# Designing a nanobody against a rhodanese domain-containing protein

The target is a rhodanese domain-containing protein from Gemmatimonadota.

Target sequence: MKRAGCEVLLDIREKMEPRPVGVPDDIEAAGLEYINIPVGHARGSDATLARIRETVKQLVDKKRKAFFYCSSGNRVGASLIPYLMLDQGFEQEDAVNTAMRCGMRSAELMEWALDYVKRQTAST

Starting nanobody, numbered sequentially along the chain: DVQLQESGGGLVQAGGSLRLSCAASGSLARMIVVGWWRQAPGKEREFVARITHSGNILLADSVKGRFTISIDSAENTLALQMNRLKPEDTAVYYCFARNFGKYWGQGTQVTVSS

Folding the sequences together gives this model.
Amino acid sequence: MKRAGCEVLLDIREKMEPRPVGVPDDIEAAGLEYINIPVGHARGSDATLARIRETVKQLVDKKRKAFFYCSSGNRVGASLIPYLMLDQGFEQEDAVNTAMRCGMRSAELMEWALDYVKRQTAST
Amino acid sequence: DVQLQESGGGLVQAGGSLRLSCAASGSLARMIVVGWWRQAPGKEREFVARITHSGNILLADSVKGRFTISIDSAENTLALQMNRLKPEDTAVYYCFARNFGKYWGQGTQVTVSS
């Protein structure tokens, strides 16, 4: 996880989930920023996806290297779909394929993310 | 569902400029992607430029520094400013918009004479 140049750990585990040894205490002690945006294993709110989308956008815009982290990549993959589509212009198939490569396996989380994208574009 | 109409094409000498415009029947600012593609005779349609929902701009390498893409939200139009045109830019230029569906204009001819 930690390399020279890495500045941020974006952790989307829920508060009750176990963390690896040294998270967040050793991360912060090493001078890295720790951000927790809790995502559950089922569909969540638009506000959660909006916060993740904005956080990722700001990290990329500021060229800050970050690890985006949950236990298996399922939630990481799904939660990136809005950024990939709305901010980077990915087609749906490409965004979903990228999410699956990150570990997304849940149809429910995928539908949550795609529904968020639809709601952001629904007035057209 | 969304209809796109290009204008501004024509004949221009190499080194000249043209401004293409695309009017839309639905909100361009709400689309996931809006942009321009072009097709020269005997070639496949190729990407020129696009803007994402968040305003992120991408230009094809062949047009960087010469073309500028923008949206006028008040007029609901997409523009392509083309400067320092080359004969290689000769093509039919298509306005393109995408959300979960894809929408194409009918195209406008740009001809750059040497």

All structures and binding effects described here are computed rather than measured.

## CDR1 and the flank of CDR2

Q: The binder's V33 rests against target G89. What does V33P do?

A: The mutant comes out far behind in the prediction, with no reliable docking arrangement. Proline lacks a backbone NH and may distort the strand leaving CDR1.

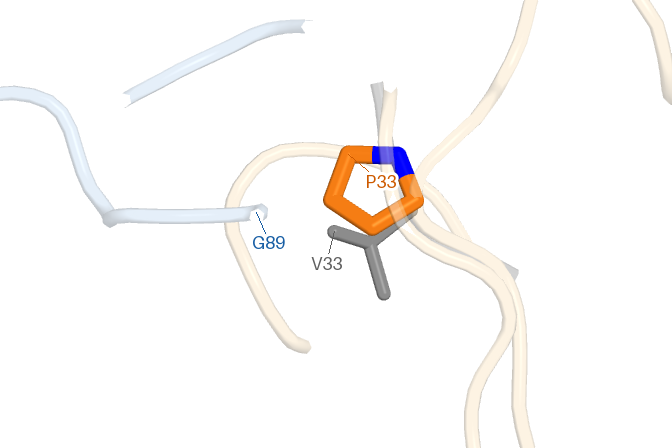
V33P near target G89, overlaid on the parent's pose, with the old side chain gray, the new one orange and target residues blue. Only one of the repeated predictions is pictured each time, with dashes for its possible hydrogen bonds; the text counts only contacts that most of the models share.

Q: Binder L58 makes no consistent contact with the target. Does L58N matter?

A: Predicted binding is improved, and this mutant becomes the parent sequence. N58 has no regular partner on the target either, so the contacts leave the gain unexplained.

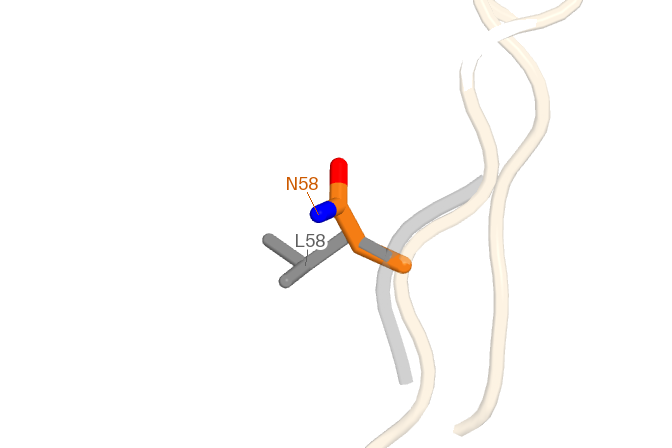
L58N, with no target residue near enough to draw.

## CDR3 and CDR1 along the target's helices

Q: Binder R98 lies against target E91 and hydrogen-bonds to the G89 backbone. How does R98Y fare?

A: It comes out ahead in the prediction and is carried forward. Y98 still lies against E91 but bonds to the backbone of target Q92. Binder N99 gains hydrogen bonds to target T121, which binder I32 stops touching. Tyrosine may seat CDR3 better, with its ring providing packing and its hydroxyl a polar anchor.

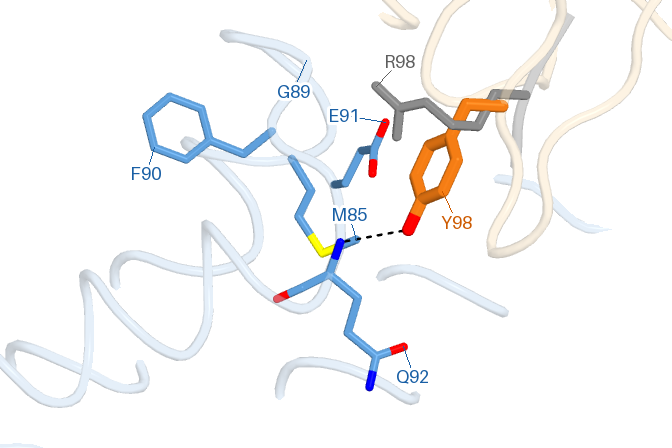
R98Y with target M85, G89, F90, E91 and Q92.

Q: Binder R30 hydrogen-bonds to the backbone of target Q120 and A122 and leans on T121 and A122. What happens with R30T?

A: By the model, the mutant is much less likely to bind, and its placement is uncertain. Threonine is probably too short to reach the carbonyls at the end of the target's last helix.

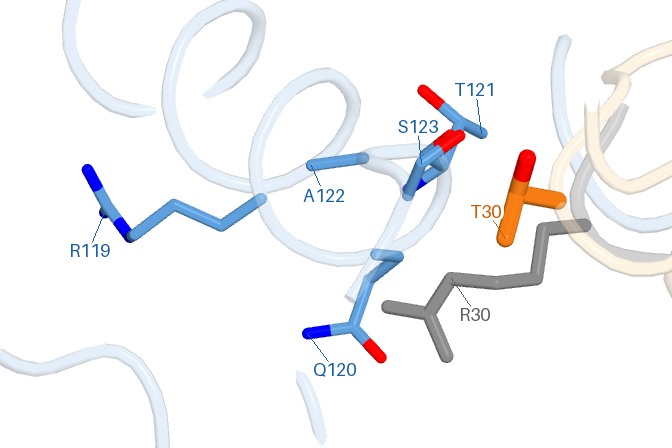
R30T overlaid on the parent's pose, beside target R119 through S123.

## CDR2 and its neighbors around target L86 and D87

Q: Binder N56 hydrogen-bonds to the backbone of target D87. What about N56R?

A: Predicted binding is sharply reduced, and no convincing complex emerges. Arginine may be too long to reproduce the short-range bond, even though its charge complements an aspartate.

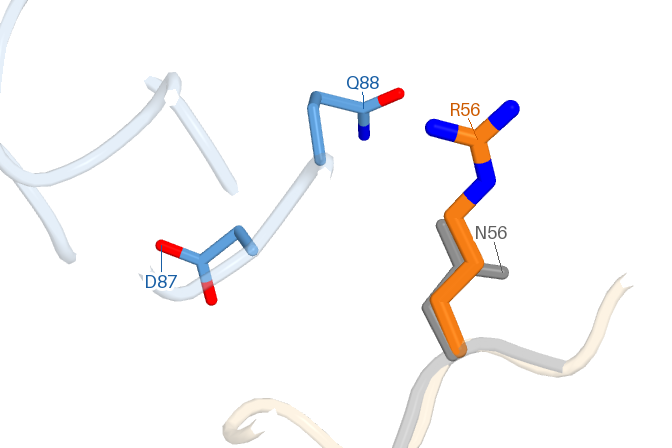
N56R overlaid on the parent's pose, near target D87 and Q88.

Q: Binder V33 touches target G89, while binder H53 packs against target L86, pairs with its backbone and bonds to the Q120 backbone. How does V33F/H53Q do?

A: The pair falls far behind in the prediction, without a dependable pose. Phenylalanine could crowd G89 and glutamine could lose the histidine ring's fit, but the effects cannot be separated.

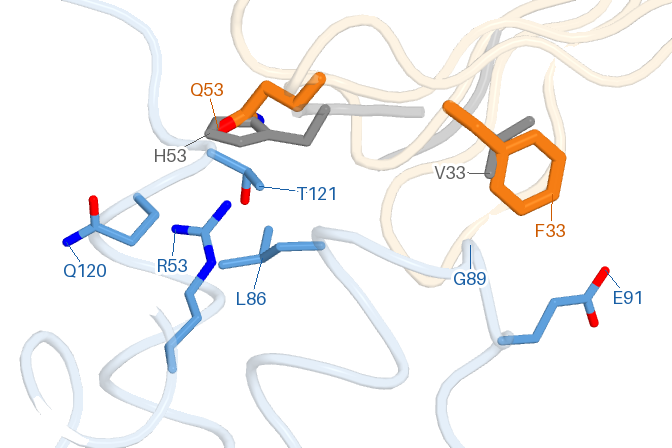
V33F/H53Q overlaid on the parent's pose, with target residues including L86, G89 and Q120.

Q: Binder A29 has no lasting target contact. Binder S54 pairs with the backbone of target L86, and also touches and hydrogen-bonds to D87. What follows from A29S/S54G?

A: The model rates this mutant more likely to bind, making it the new parent sequence. S29 remains out of steady contact, and G54 keeps only the L86 backbone bond. Glycine may ease the CDR2 turn, though either replacement could be responsible.

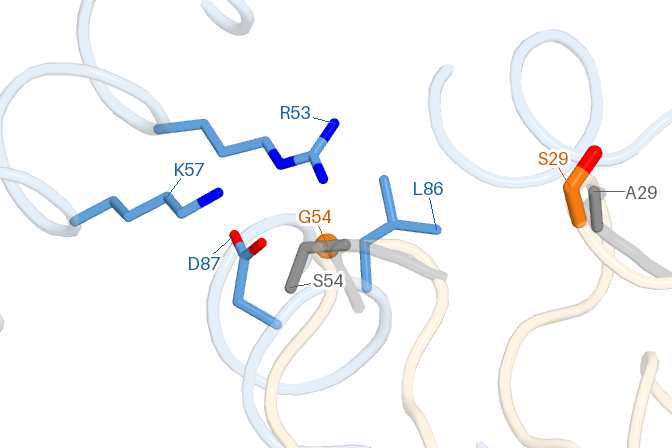
A29S/S54G with target R53, K57, L86 and D87.

## The CDR3 aromatics and CDR2 side chains

Q: Binder Y98 lies against target E91 and bonds to the Q92 backbone. What is the effect of Y98F?

A: Predicted binding drops steeply, and the model cannot place the mutant with confidence. Only the hydroxyl is gone, which suggests that its hydrogen bond is important. The earlier arginine could also donate a bond to the target's backbone, whereas phenylalanine's side chain cannot.

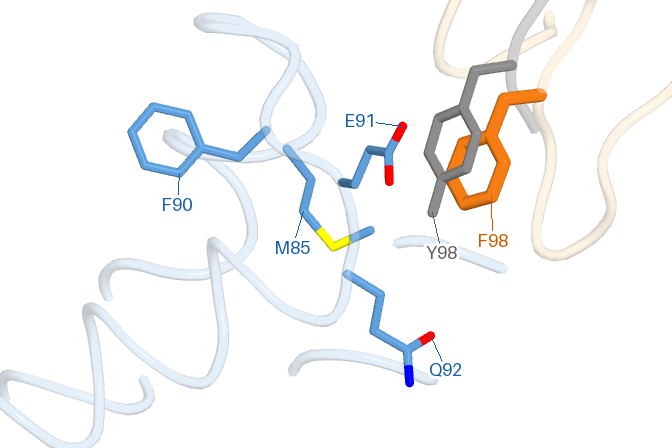
Y98F with target M85, F90, E91 and Q92.

Q: Binder N56 bonds to the target's D87 backbone, and binder F100 nestles among target M85, Q92, V117 and K118. How does N56H/F100A compare?

A: It is far less likely to bind, by the model, and finds no settled position. Alanine would leave a largely hydrophobic patch uncovered, and histidine may not reproduce asparagine's bond. Neither can be blamed alone.

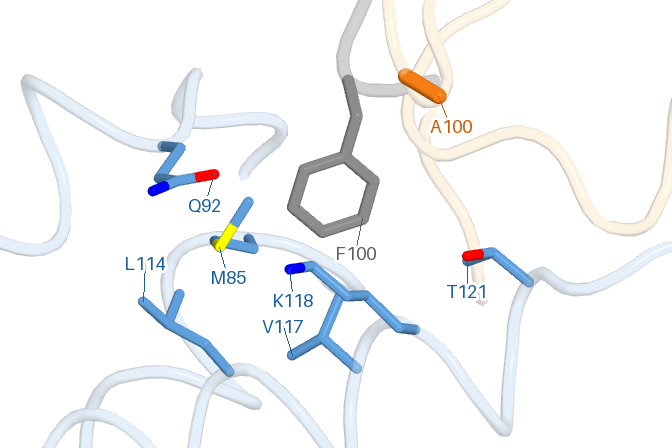
F100A overlaid on the parent's pose, with target residues including M85, Q92, V117 and K118.

Q: What if binder Y98, with its contacts to target E91 and Q92, undergoes Y98D?

A: This mutant lands well behind in the prediction, with no trustworthy pose. Aspartate is short and puts negative charge near E91. Together, the variants suggest that this position needs both reach and a hydrogen-bond donor.

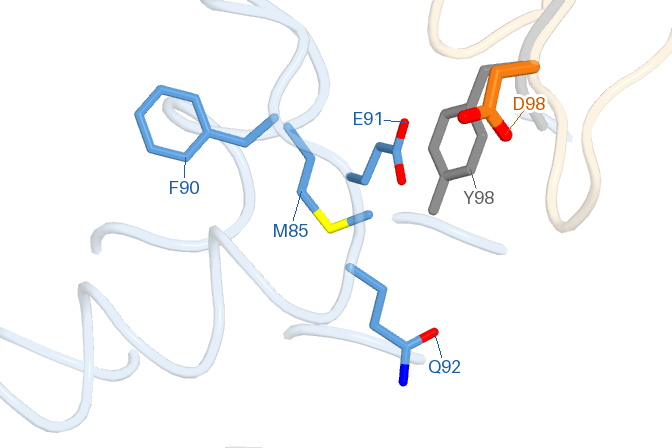
Y98D overlaid on the parent's pose, near target M85, F90, E91 and Q92.

Q: Binder R50 bonds to the backbone of target Q88, and binder G54 to that of L86. What does R50Y/G54M do?

A: Predicted binding is greatly reduced, and the docking is unresolved. Tyrosine may miss the Q88 backbone, or methionine may crowd a turn that has accepted serine and glycine.

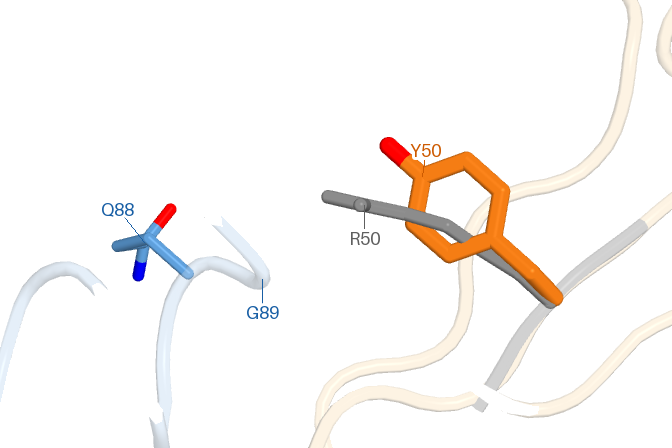
R50Y overlaid on the parent's pose, beside target Q88 and G89.

Q: Binder K102 forms a salt bridge with target E91. Does K102R make a difference?

A: Predicted binding is essentially unchanged, so the parent sequence stays. R102 makes the same salt bridge, suggesting that either positive side chain serves.

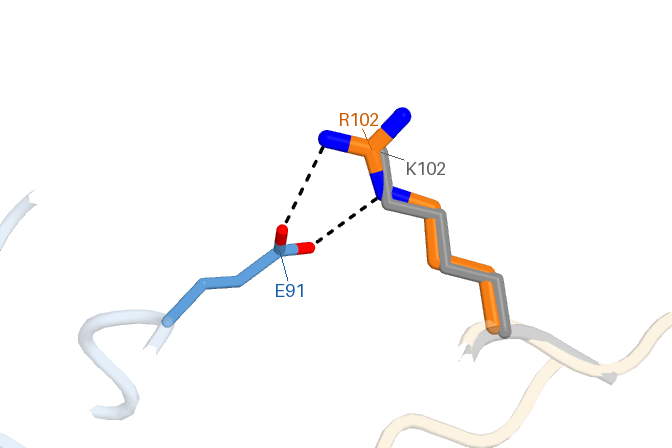
K102R with target E91.

## The CDR2 loop and the edge of CDR1

Q: Binder N56 still bonds to the target's D87 backbone. How does N56R behave now that the parent sequence carries A29S/S54G?

A: Again it comes out far behind in the prediction. The binder shifts, and R56 touches target A30, away from the D87 site. This supports the idea that arginine fits poorly in the original arrangement.

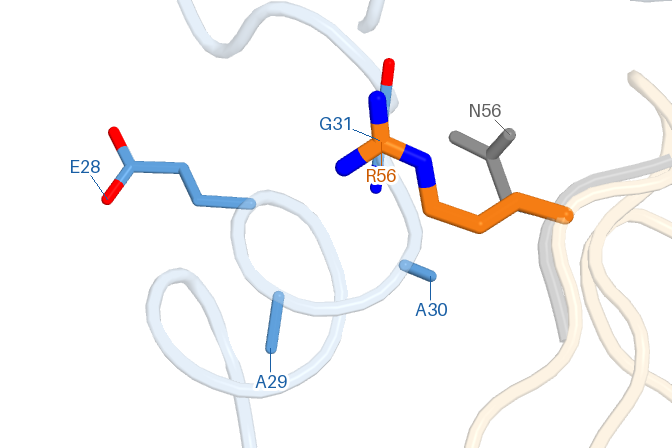
N56R near target E28, A29, A30 and G31, with the parent binder overlaid on the new pose.

Q: Binder T52 touches target D87 and bonds to the L86 and D87 backbone. Binder H53 packs against L86 and bonds to the backbone of L86 and Q120. What comes of T52S/H53K?

A: Predicted binding is reduced. S52 keeps its D87 contacts but loses the L86 bond, while K53 touches target L86, Q120 and T121 without histidine's hydrogen bonds. Binder N56 also loses its D87 bond, and binder I32 takes over from V33 against target G89. The thinner hydrogen-bond network is a likely cause, though it cannot be assigned to one replacement.

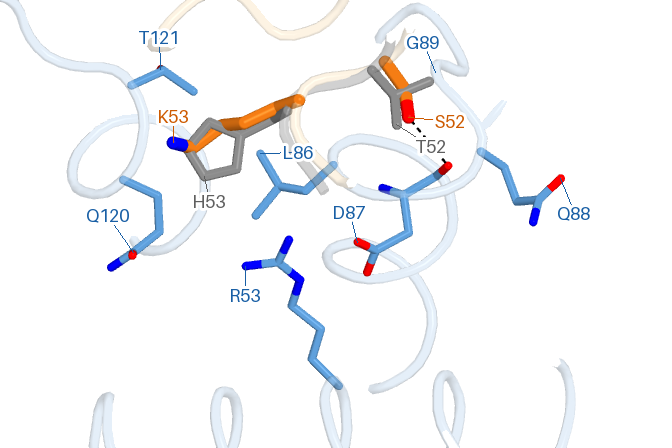
T52S/H53K with target residues including L86, D87, Q120 and T121.

Q: Binder S27 only grazes target S123. What does S27Q change?

A: The prediction is about level, and the replacement is not kept. Q27 brushes target A122 and S123, probably too lightly to matter.

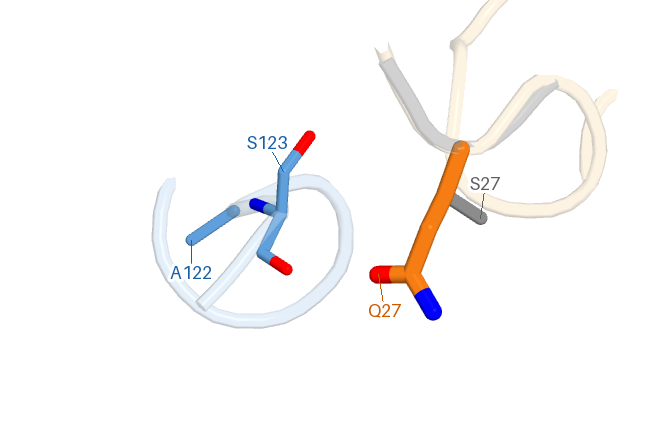
S27Q with target A122 and S123.

Q: Binder R50 and G54 bond to the backbone of target Q88 and L86, respectively. Where does R50P/G54N end up?

A: Far behind in the prediction, with no clear binding mode. Proline cannot supply arginine's bond and may disturb the strand, while asparagine may be too bulky for the turn. Their separate effects are unknown.

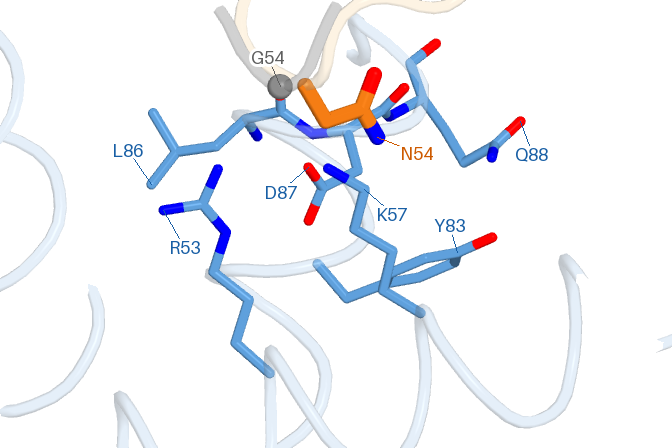
G54N overlaid on the parent's pose, with target residues including L86, D87 and Q88.

## What this target wants

The best design carries A29S/S54G/L58N/R98Y. It comes out far ahead of the start in the prediction, with a moderately confident interface.

Final sequence: DVQLQESGGGLVQAGGSLRLSCAASGSLSRMIVVGWWRQAPGKEREFVARITHGGNINLADSVKGRFTISIDSAENTLALQMNRLKPEDTAVYYCFAYNFGKYWGQGTQVTVSS

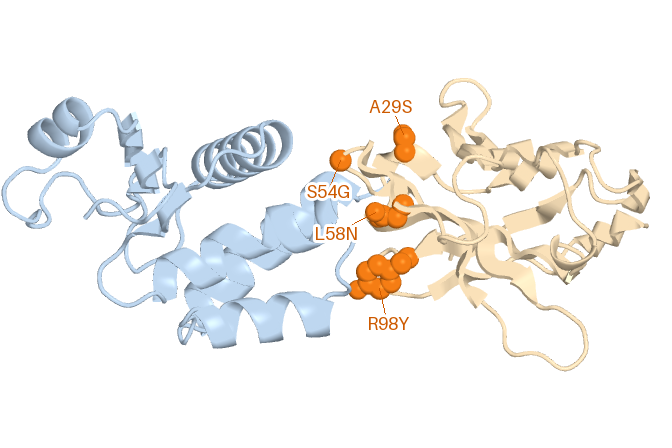
The final complex, with the target pale blue, the binder pale orange and side chains that differ from the start as orange spheres.

The predictions favor a binder that hydrogen-bonds to the target's backbone around L86 to Q92 and Q120 to A122. In CDR3, they favor tyrosine at 98 for its bond to target Q92, with N99 bonding to target T121 and either lysine or arginine at 102 facing target E91. Binder F100 and I32 cover target M85 and V117, although neither was replaced alone.

In CDR1, the model prefers the long R30 and the compact V33. In CDR2, it favors keeping R50, T52, H53 and N56 as hydrogen-bonding partners, with a small residue at 54, though only position 56 was tested singly. Binder S29 and N58 belong to the best design without a clear interface role.

The replacements to avoid, by these predictions, are threonine at 30, proline at 33, arginine at 56, and phenylalanine or aspartate at 98. Larger residues at 54 are also suspect, but were only tried alongside the loss of R50.